# Mutational analysis of a minibinder against a MOSC domain-containing protein

The target is a MOSC domain-containing protein from Gammaproteobacteria, and the sequence shown may represent a single domain. The binding site comprises a helix, the loop region that follows it and nearby strand residues.

Target sequence: MQLLDIAFRPKSRAAMQNKVDTMVSKVAGVDGDFRGKPGKRQVTVMSIEQWQLACDELGTILPWTIRRANLLVDGVSFDATMIGQQIKIGQCILYITGETDPCPKMDAQHQGLTHALTPDWRGGVCCRVISDGRIKVGDNVVII

Starting minibinder sequence (84 residues): SEAQRLVRQIESDIREQRRYLAQLEATTDPAEKQRLLREVQKHQNSAVRANMRIARNHPHLKKSAFKLYVQAILLVWAAMAAAQ

Here is the predicted structure of the unmutated complex.
Amino acid sequence: MQLLDIAFRPKSRAAMQNKVDTMVSKVAGVDGDFRGKPGKRQVTVMSIEQWQLACDELGTILPWTIRRANLLVDGVSFDATMIGQQIKIGQCILYITGETDPCPKMDAQHQGLTHALTPDWRGGVCCRVISDGRIKVGDNVVII
Amino acid sequence: SEAQRLVRQIESDIREQRRYLAQLEATTDPAEKQRLLREVQKHQNSAVRANMRIARNHPHLKKSAFKLYVQAILLVWAAMAAAQ
């Protein structure tokens, strides 16, 4: 598994911004991210496999940042059996708290997107940071 | 073999996407930007069909083919950003 991309937004309704590297912390989540406060949705992670499966079913090409998640990884398909497992990226450890529910606002981005993201946790996972660390695109990702 | 042909198709699509992306980044003409973006998207659609057929008909190659296909995904996203 590899970290493919990092995104954040500094405030509600702001456009998502990409980063090559970032600090991830228990107090702030992805540095600069508006939703980075401690809690079960502190850091959101998507699988490129699951994102692309939704887009392919819709017959459309959408960048992953439409989902407004923080981290994009490959080599995994998230599901409910992973609640309580941990995503390790260097010293950064994320505790998986549940599914990131697809929001009806996704249909405003592209018709049918909410429905296409509903099966099989394609909308990604919510995480809480349990160990601080700096991460960068290309880092190895392990589920423990 | 079919598997080898499909892998070569994805590789060819990635090479074409890189070529069109370089041209897209070099032009300031909005109409030319849109034409070049459509060319990158056509190769994405071709790569998607090849990848789906590998996943269906050659499942032992599914993970390695998808790793190659990720390059096509990232290239089409880069082209969309550059065309704005």

The starting binder engages the target mainly through its helix 3, with additional contacts from helix 2. All structures and binding outcomes are computational estimates, and none has been measured. Each mutant is compared with the parent sequence, meaning the best design at that point.

## 1. Mutant M80Y

Met80, in binder helix 3, rests against Ile61 and Pro63 of the target loop. With tyrosine in its place, the design is a much poorer predicted binder. No reliable pose is obtained, possibly because a rigid ring cannot follow the loop surface as flexible methionine does.

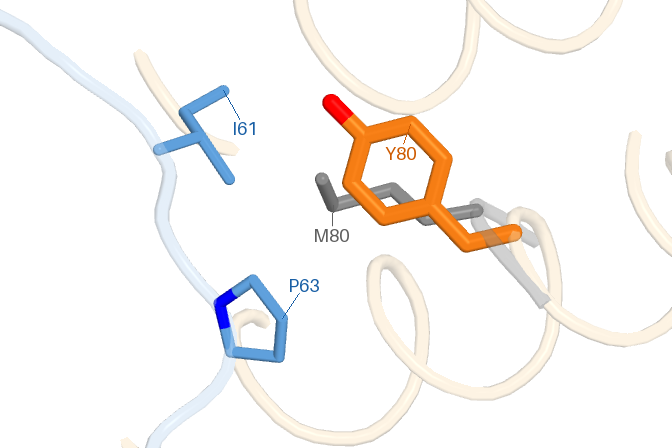
M80Y beside target Ile61 and Pro63, with the old side chain in gray, the new one in orange and target residues in blue. Here and below, any dashes link polar atoms that lie close in one sampled model; the text follows the consensus of the predictions, so the two can differ.

## 2. Mutant F66Y

F66Y adds a hydroxyl to a helix 3 ring that contacts target Ile48 and Glu49. The result is a far poorer predicted binder, which cannot be placed on the target with confidence. The hydroxyl may be difficult to accommodate or solvate here.

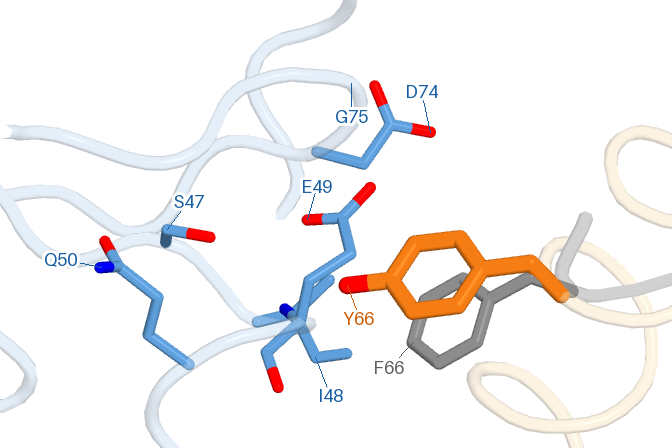
F66Y and the surrounding target residues, including Ile48, Glu49 and Asp74.

## 3. Mutant I73L

Ile73 of binder helix 3 lies against target Ile48 and Gln52. Exchanging it for its isomer leucine gives a much poorer predicted binder with no well-defined pose. Since hydrophobicity hardly changes, side-chain shape probably matters at this position.

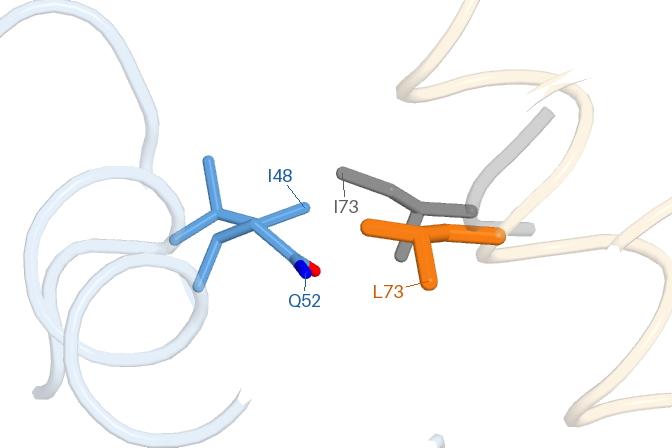
I73L with target Ile48 and Gln52.

## 4. Mutant F66I

This mutation substitutes a branched aliphatic chain for binder Phe66, next to target Ile48 and Glu49. The mutant is a far poorer predicted binder, and its placement is uncertain. Isoleucine may lack the reach and flat face that phenylalanine offers this surface.

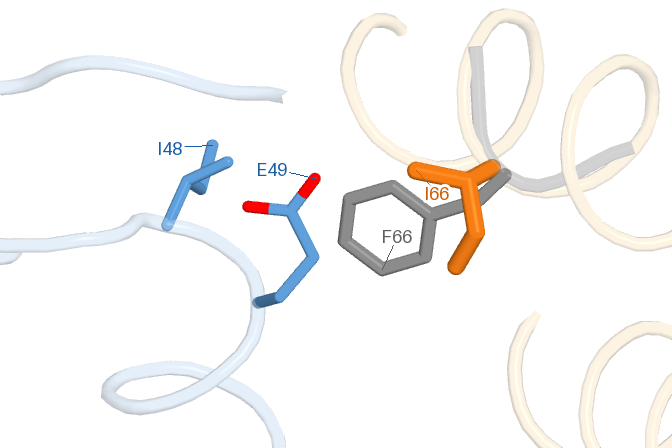
F66I with target Ile48 and Glu49.

## 5. Mutant I73D

I73D introduces a negative charge where the binder's isoleucine meets target Ile48 and Gln52. A much poorer predicted binder results, without a dependable model of the complex. Stripping water from a carboxylate beside a nonpolar side chain is likely to be costly.

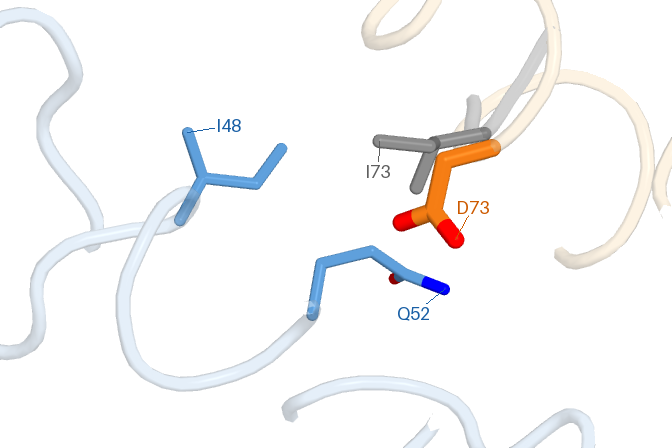
I73D beside target Ile48 and Gln52.

## 6. Mutant W77Y

Trp77 of binder helix 3 nestles among target Ile48, Trp51, Leu62, Pro63, Trp64 and Leu72, and hydrogen bonds to the Leu62 backbone. The tyrosine mutant is a far poorer predicted binder and has no convincing pose. Its smaller ring presumably cannot both fill this pocket and reproduce the hydrogen bond of the indole NH.

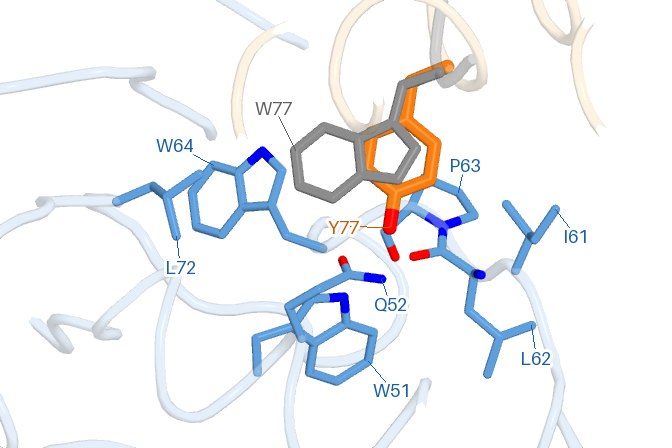
W77Y among target residues including Trp51, Leu62, Pro63, Trp64 and Leu72.

## 7. Mutant I73T

Threonine retains the β-branching of binder Ile73, which touches target Ile48 and Gln52, in a smaller and more polar form. The mutation makes the design a much poorer predicted binder, with an unresolved binding mode. Branching alone appears insufficient without isoleucine's nonpolar bulk.

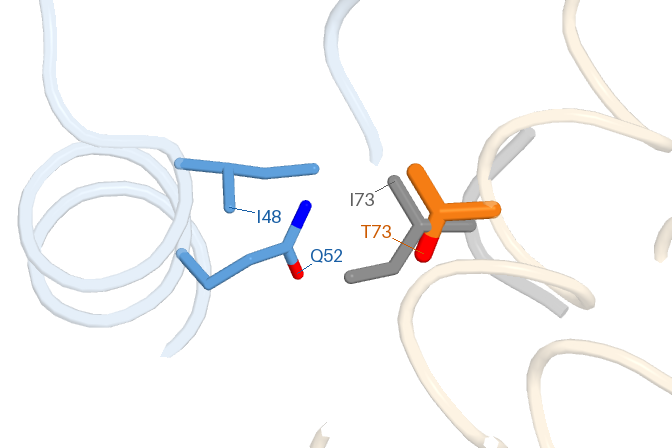
I73T next to target Ile48 and Gln52.

## 8. Mutant V48R

The parent sequence is still the starting design, in which Val48 of binder helix 2 only grazes target Asp56. Arginine at this position yields a far better predicted binder. The longer side chain now lies against Asp56, and its positive charge probably complements the carboxylate. V48R enters the parent sequence.

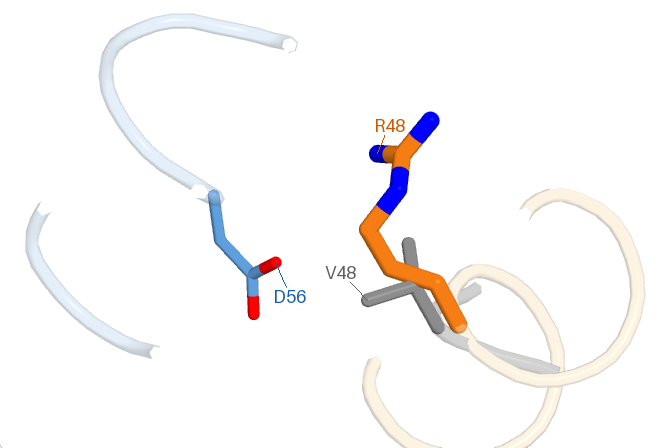
V48R with target Asp56.

## 9. Mutant M80H

In the updated parent sequence, binder Met80 contacts target Pro63. Histidine here produces a much poorer predicted binder that lacks a trustworthy pose. Together with M80Y, this suggests that the loop prefers a pliable, nonpolar chain to a ring bearing polar atoms.

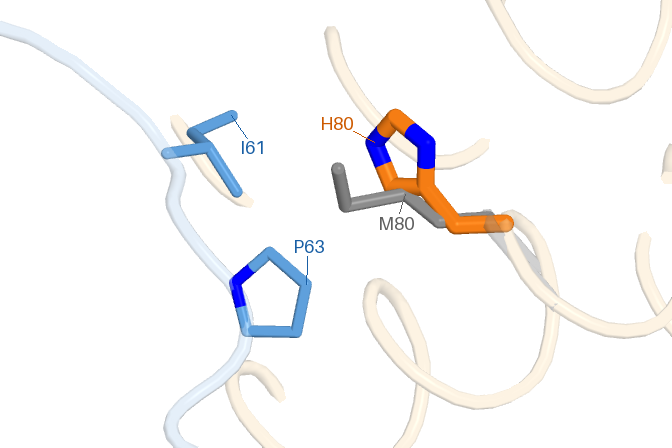
M80H beside target Ile61 and Pro63.

## 10. Mutant N45W

Asn45 of binder helix 2 makes only marginal contact with target Ile61. Its replacement by tryptophan gives a poorer predicted binder. The indole covers target Gly59, Thr60 and Ile61, and binder Arg48 gains a salt bridge to target Asp56. These added contacts do not explain the decline, and Asn45 is retained.

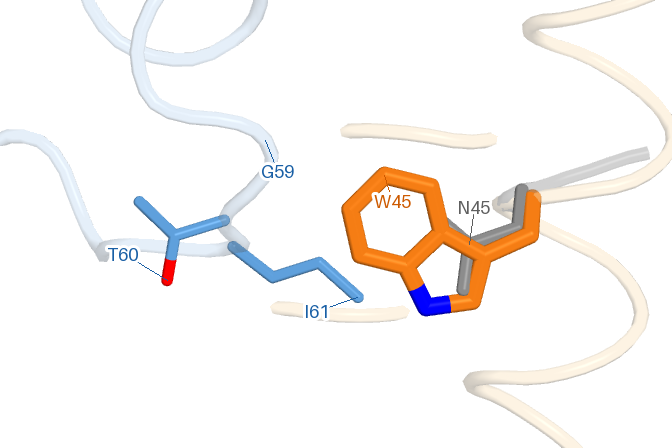
N45W with target Gly59, Thr60 and Ile61.

## 11. Mutant Q44Y

Q44Y replaces a helix 2 glutamine that leans on target Ile61. This mutant is a better predicted binder. Tyr44 keeps that contact and adds a hydrogen bond to target Gln52, while binder Met80 regains contact with Ile61. Tyrosine seems suited to spanning the site, offering its ring to the loop and its hydroxyl to the target helix. Q44Y is carried forward with V48R.

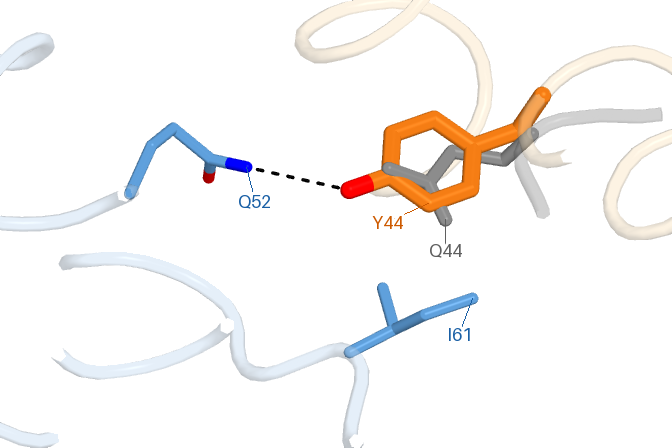
Q44Y with target Gln52 and Ile61.

## 12. Mutant Q41E

Gln41, a turn earlier in binder helix 2, also touches target Ile61. With glutamate here, the design is neither a better nor a poorer predicted binder to any clear degree. The similarly shaped Glu41 preserves the contact, and its charge may remain exposed to solvent. The parent sequence keeps glutamine.

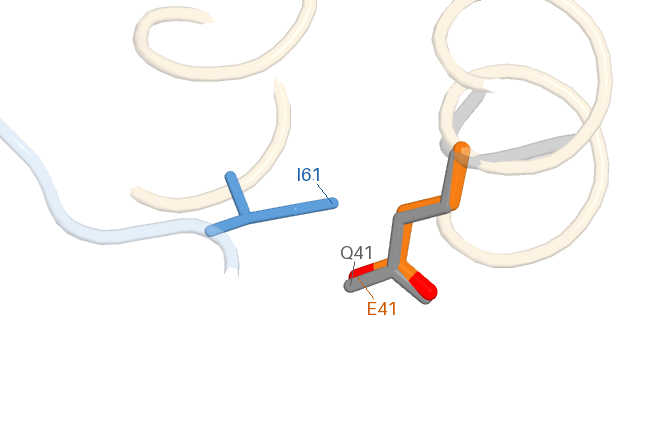
Q41E next to target Ile61.

## 13. Mutant I73N

I73N places a small amide where binder Ile73 contacts target Ile48 and Gln52. The mutant is a far poorer predicted binder. Asn73 still touches target Ile48, and both it and binder Tyr69 form hydrogen bonds to Gln52. These bonds apparently cannot make up for the close nonpolar fit of isoleucine.

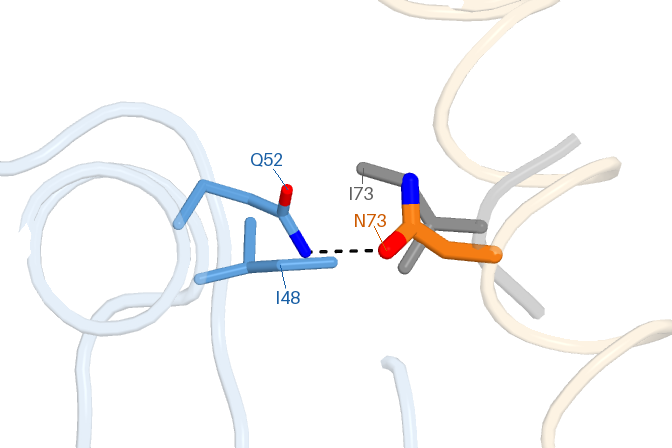
I73N with target Ile48 and Gln52.

## 14. Mutant F66N

Asparagine replaces the ring of binder Phe66, which lies across target Ile48 and Glu49. The outcome is a poorer predicted binder. Asn66 hydrogen bonds to Glu49 but gives up the contact with target Ile48, a likely cause of the decline. The penalty is milder than for F66Y or F66I, although those mutants have a different parent sequence.

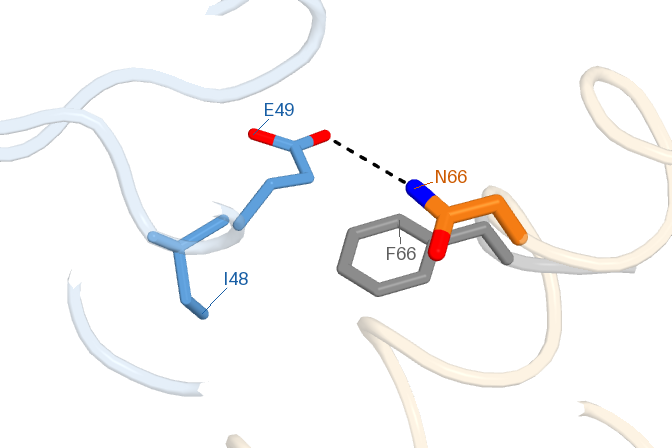
F66N beside target Ile48 and Glu49.

## 15. Mutant Y69F

In the current parent sequence, Tyr69 of binder helix 3 only brushes target Gln52. Removing its hydroxyl gives a better predicted binder. Binder Phe69 and Phe66 both settle against Gln52, while binder Gln41 loses contact with target Ile61. Without a hydroxyl to solvate, the ring may sit more snugly on the target helix. Y69F joins the parent sequence.

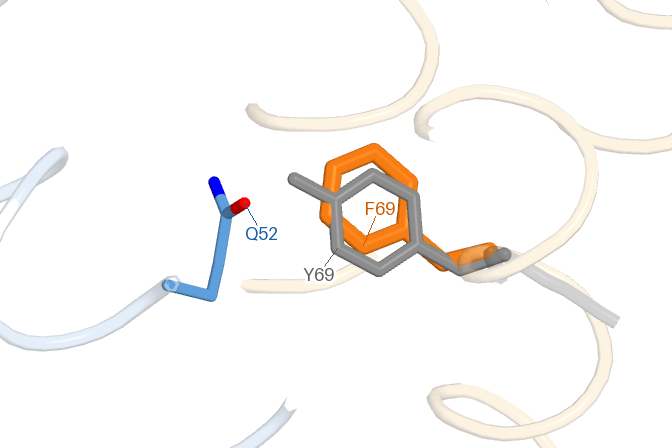
Y69F with target Gln52.

## 16. Mutant A78R

Ala78 follows Trp77 in binder helix 3 and has no consistent contact with the target. The arginine mutant is about as good a predicted binder as the parent sequence. Arg78 likewise finds no lasting partner, probably because it points away from the interface, and the mutation is not kept.

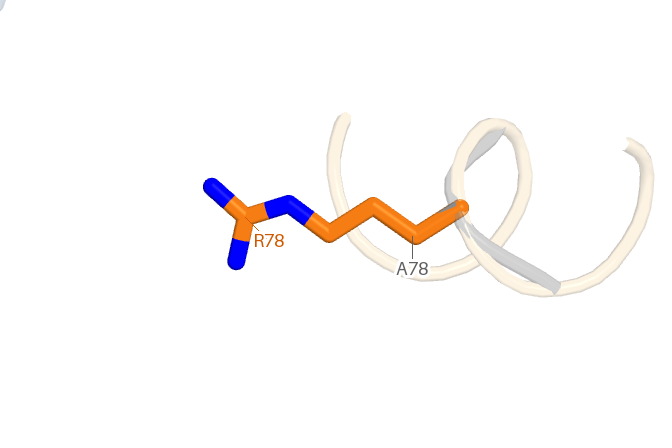
A78R, with no target residue near enough to be drawn.

## 17. Mutant I73K

I73K puts a long, positively charged chain in place of the isoleucine that meets target Ile48 and Gln52. This design is a much poorer predicted binder. Lys73 maintains both contacts and hydrogen bonds to Gln52, and binder Gln41 again touches target Ile61. Lysine probably fits this space less well than isoleucine, and partly burying its charge may add to the cost.

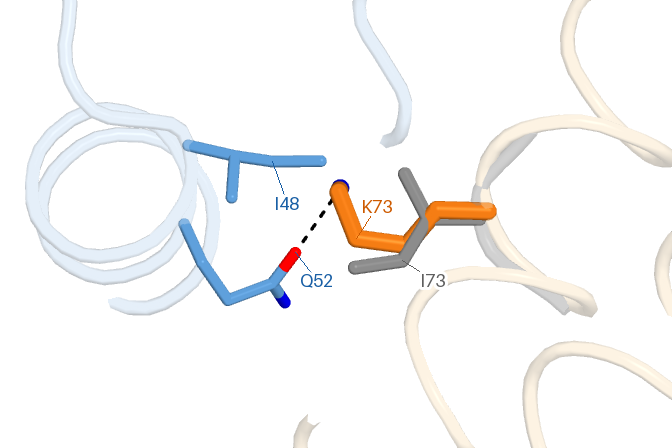
I73K beside target Ile48 and Gln52.

## Final design and preferences of the target

The best design combines Q44Y, V48R and Y69F. It is a far better predicted binder than the starting design, and its interface is modelled with confidence.

Final sequence: SEAQRLVRQIESDIREQRRYLAQLEATTDPAEKQRLLREVQKHYNSARRANMRIARNHPHLKKSAFKLFVQAILLVWAAMAAAQ

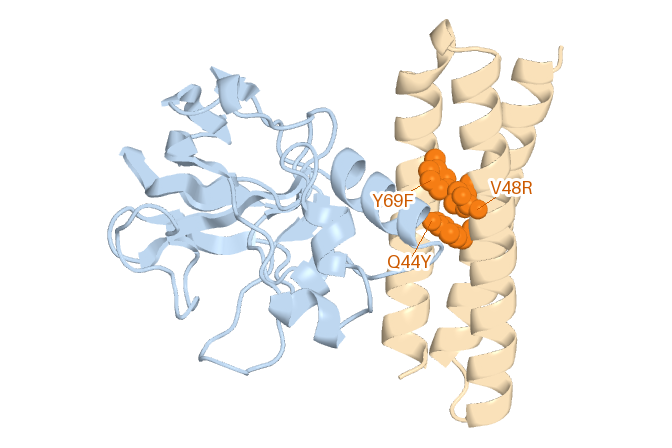
The final complex, with the target in pale blue, the binder in pale orange and side chains that differ from the start as orange spheres.

The predictions favor a closely fitted, nonpolar face on binder helix 3. Trp77 occupies the pocket around target Trp51 and Trp64 and bonds to the target's Leu62 backbone. Binder Phe66 and Ile73 cover target Ile48 and Gln52, and position 69 does better with phenylalanine than tyrosine against Gln52. A flexible methionine at binder position 80 suits target Ile61 and Pro63. Binder Val70 and Val76 complete this face, although no substitutions test them.

On binder helix 2, the predictions favor longer side chains with matching polar partners. Arg48 forms a salt bridge to target Asp56, and Tyr44 links target Gln52 and Ile61. Glutamate at binder position 41 and arginine at 78 are tolerated without clear benefit.

The predictions argue against tryptophan at binder position 45, tyrosine at 77, polar rings at 80, and every tested replacement of Phe66 or Ile73. At those two positions, neither a similar hydrophobicity nor a new hydrogen bond appears to compensate for the fit of the original side chain.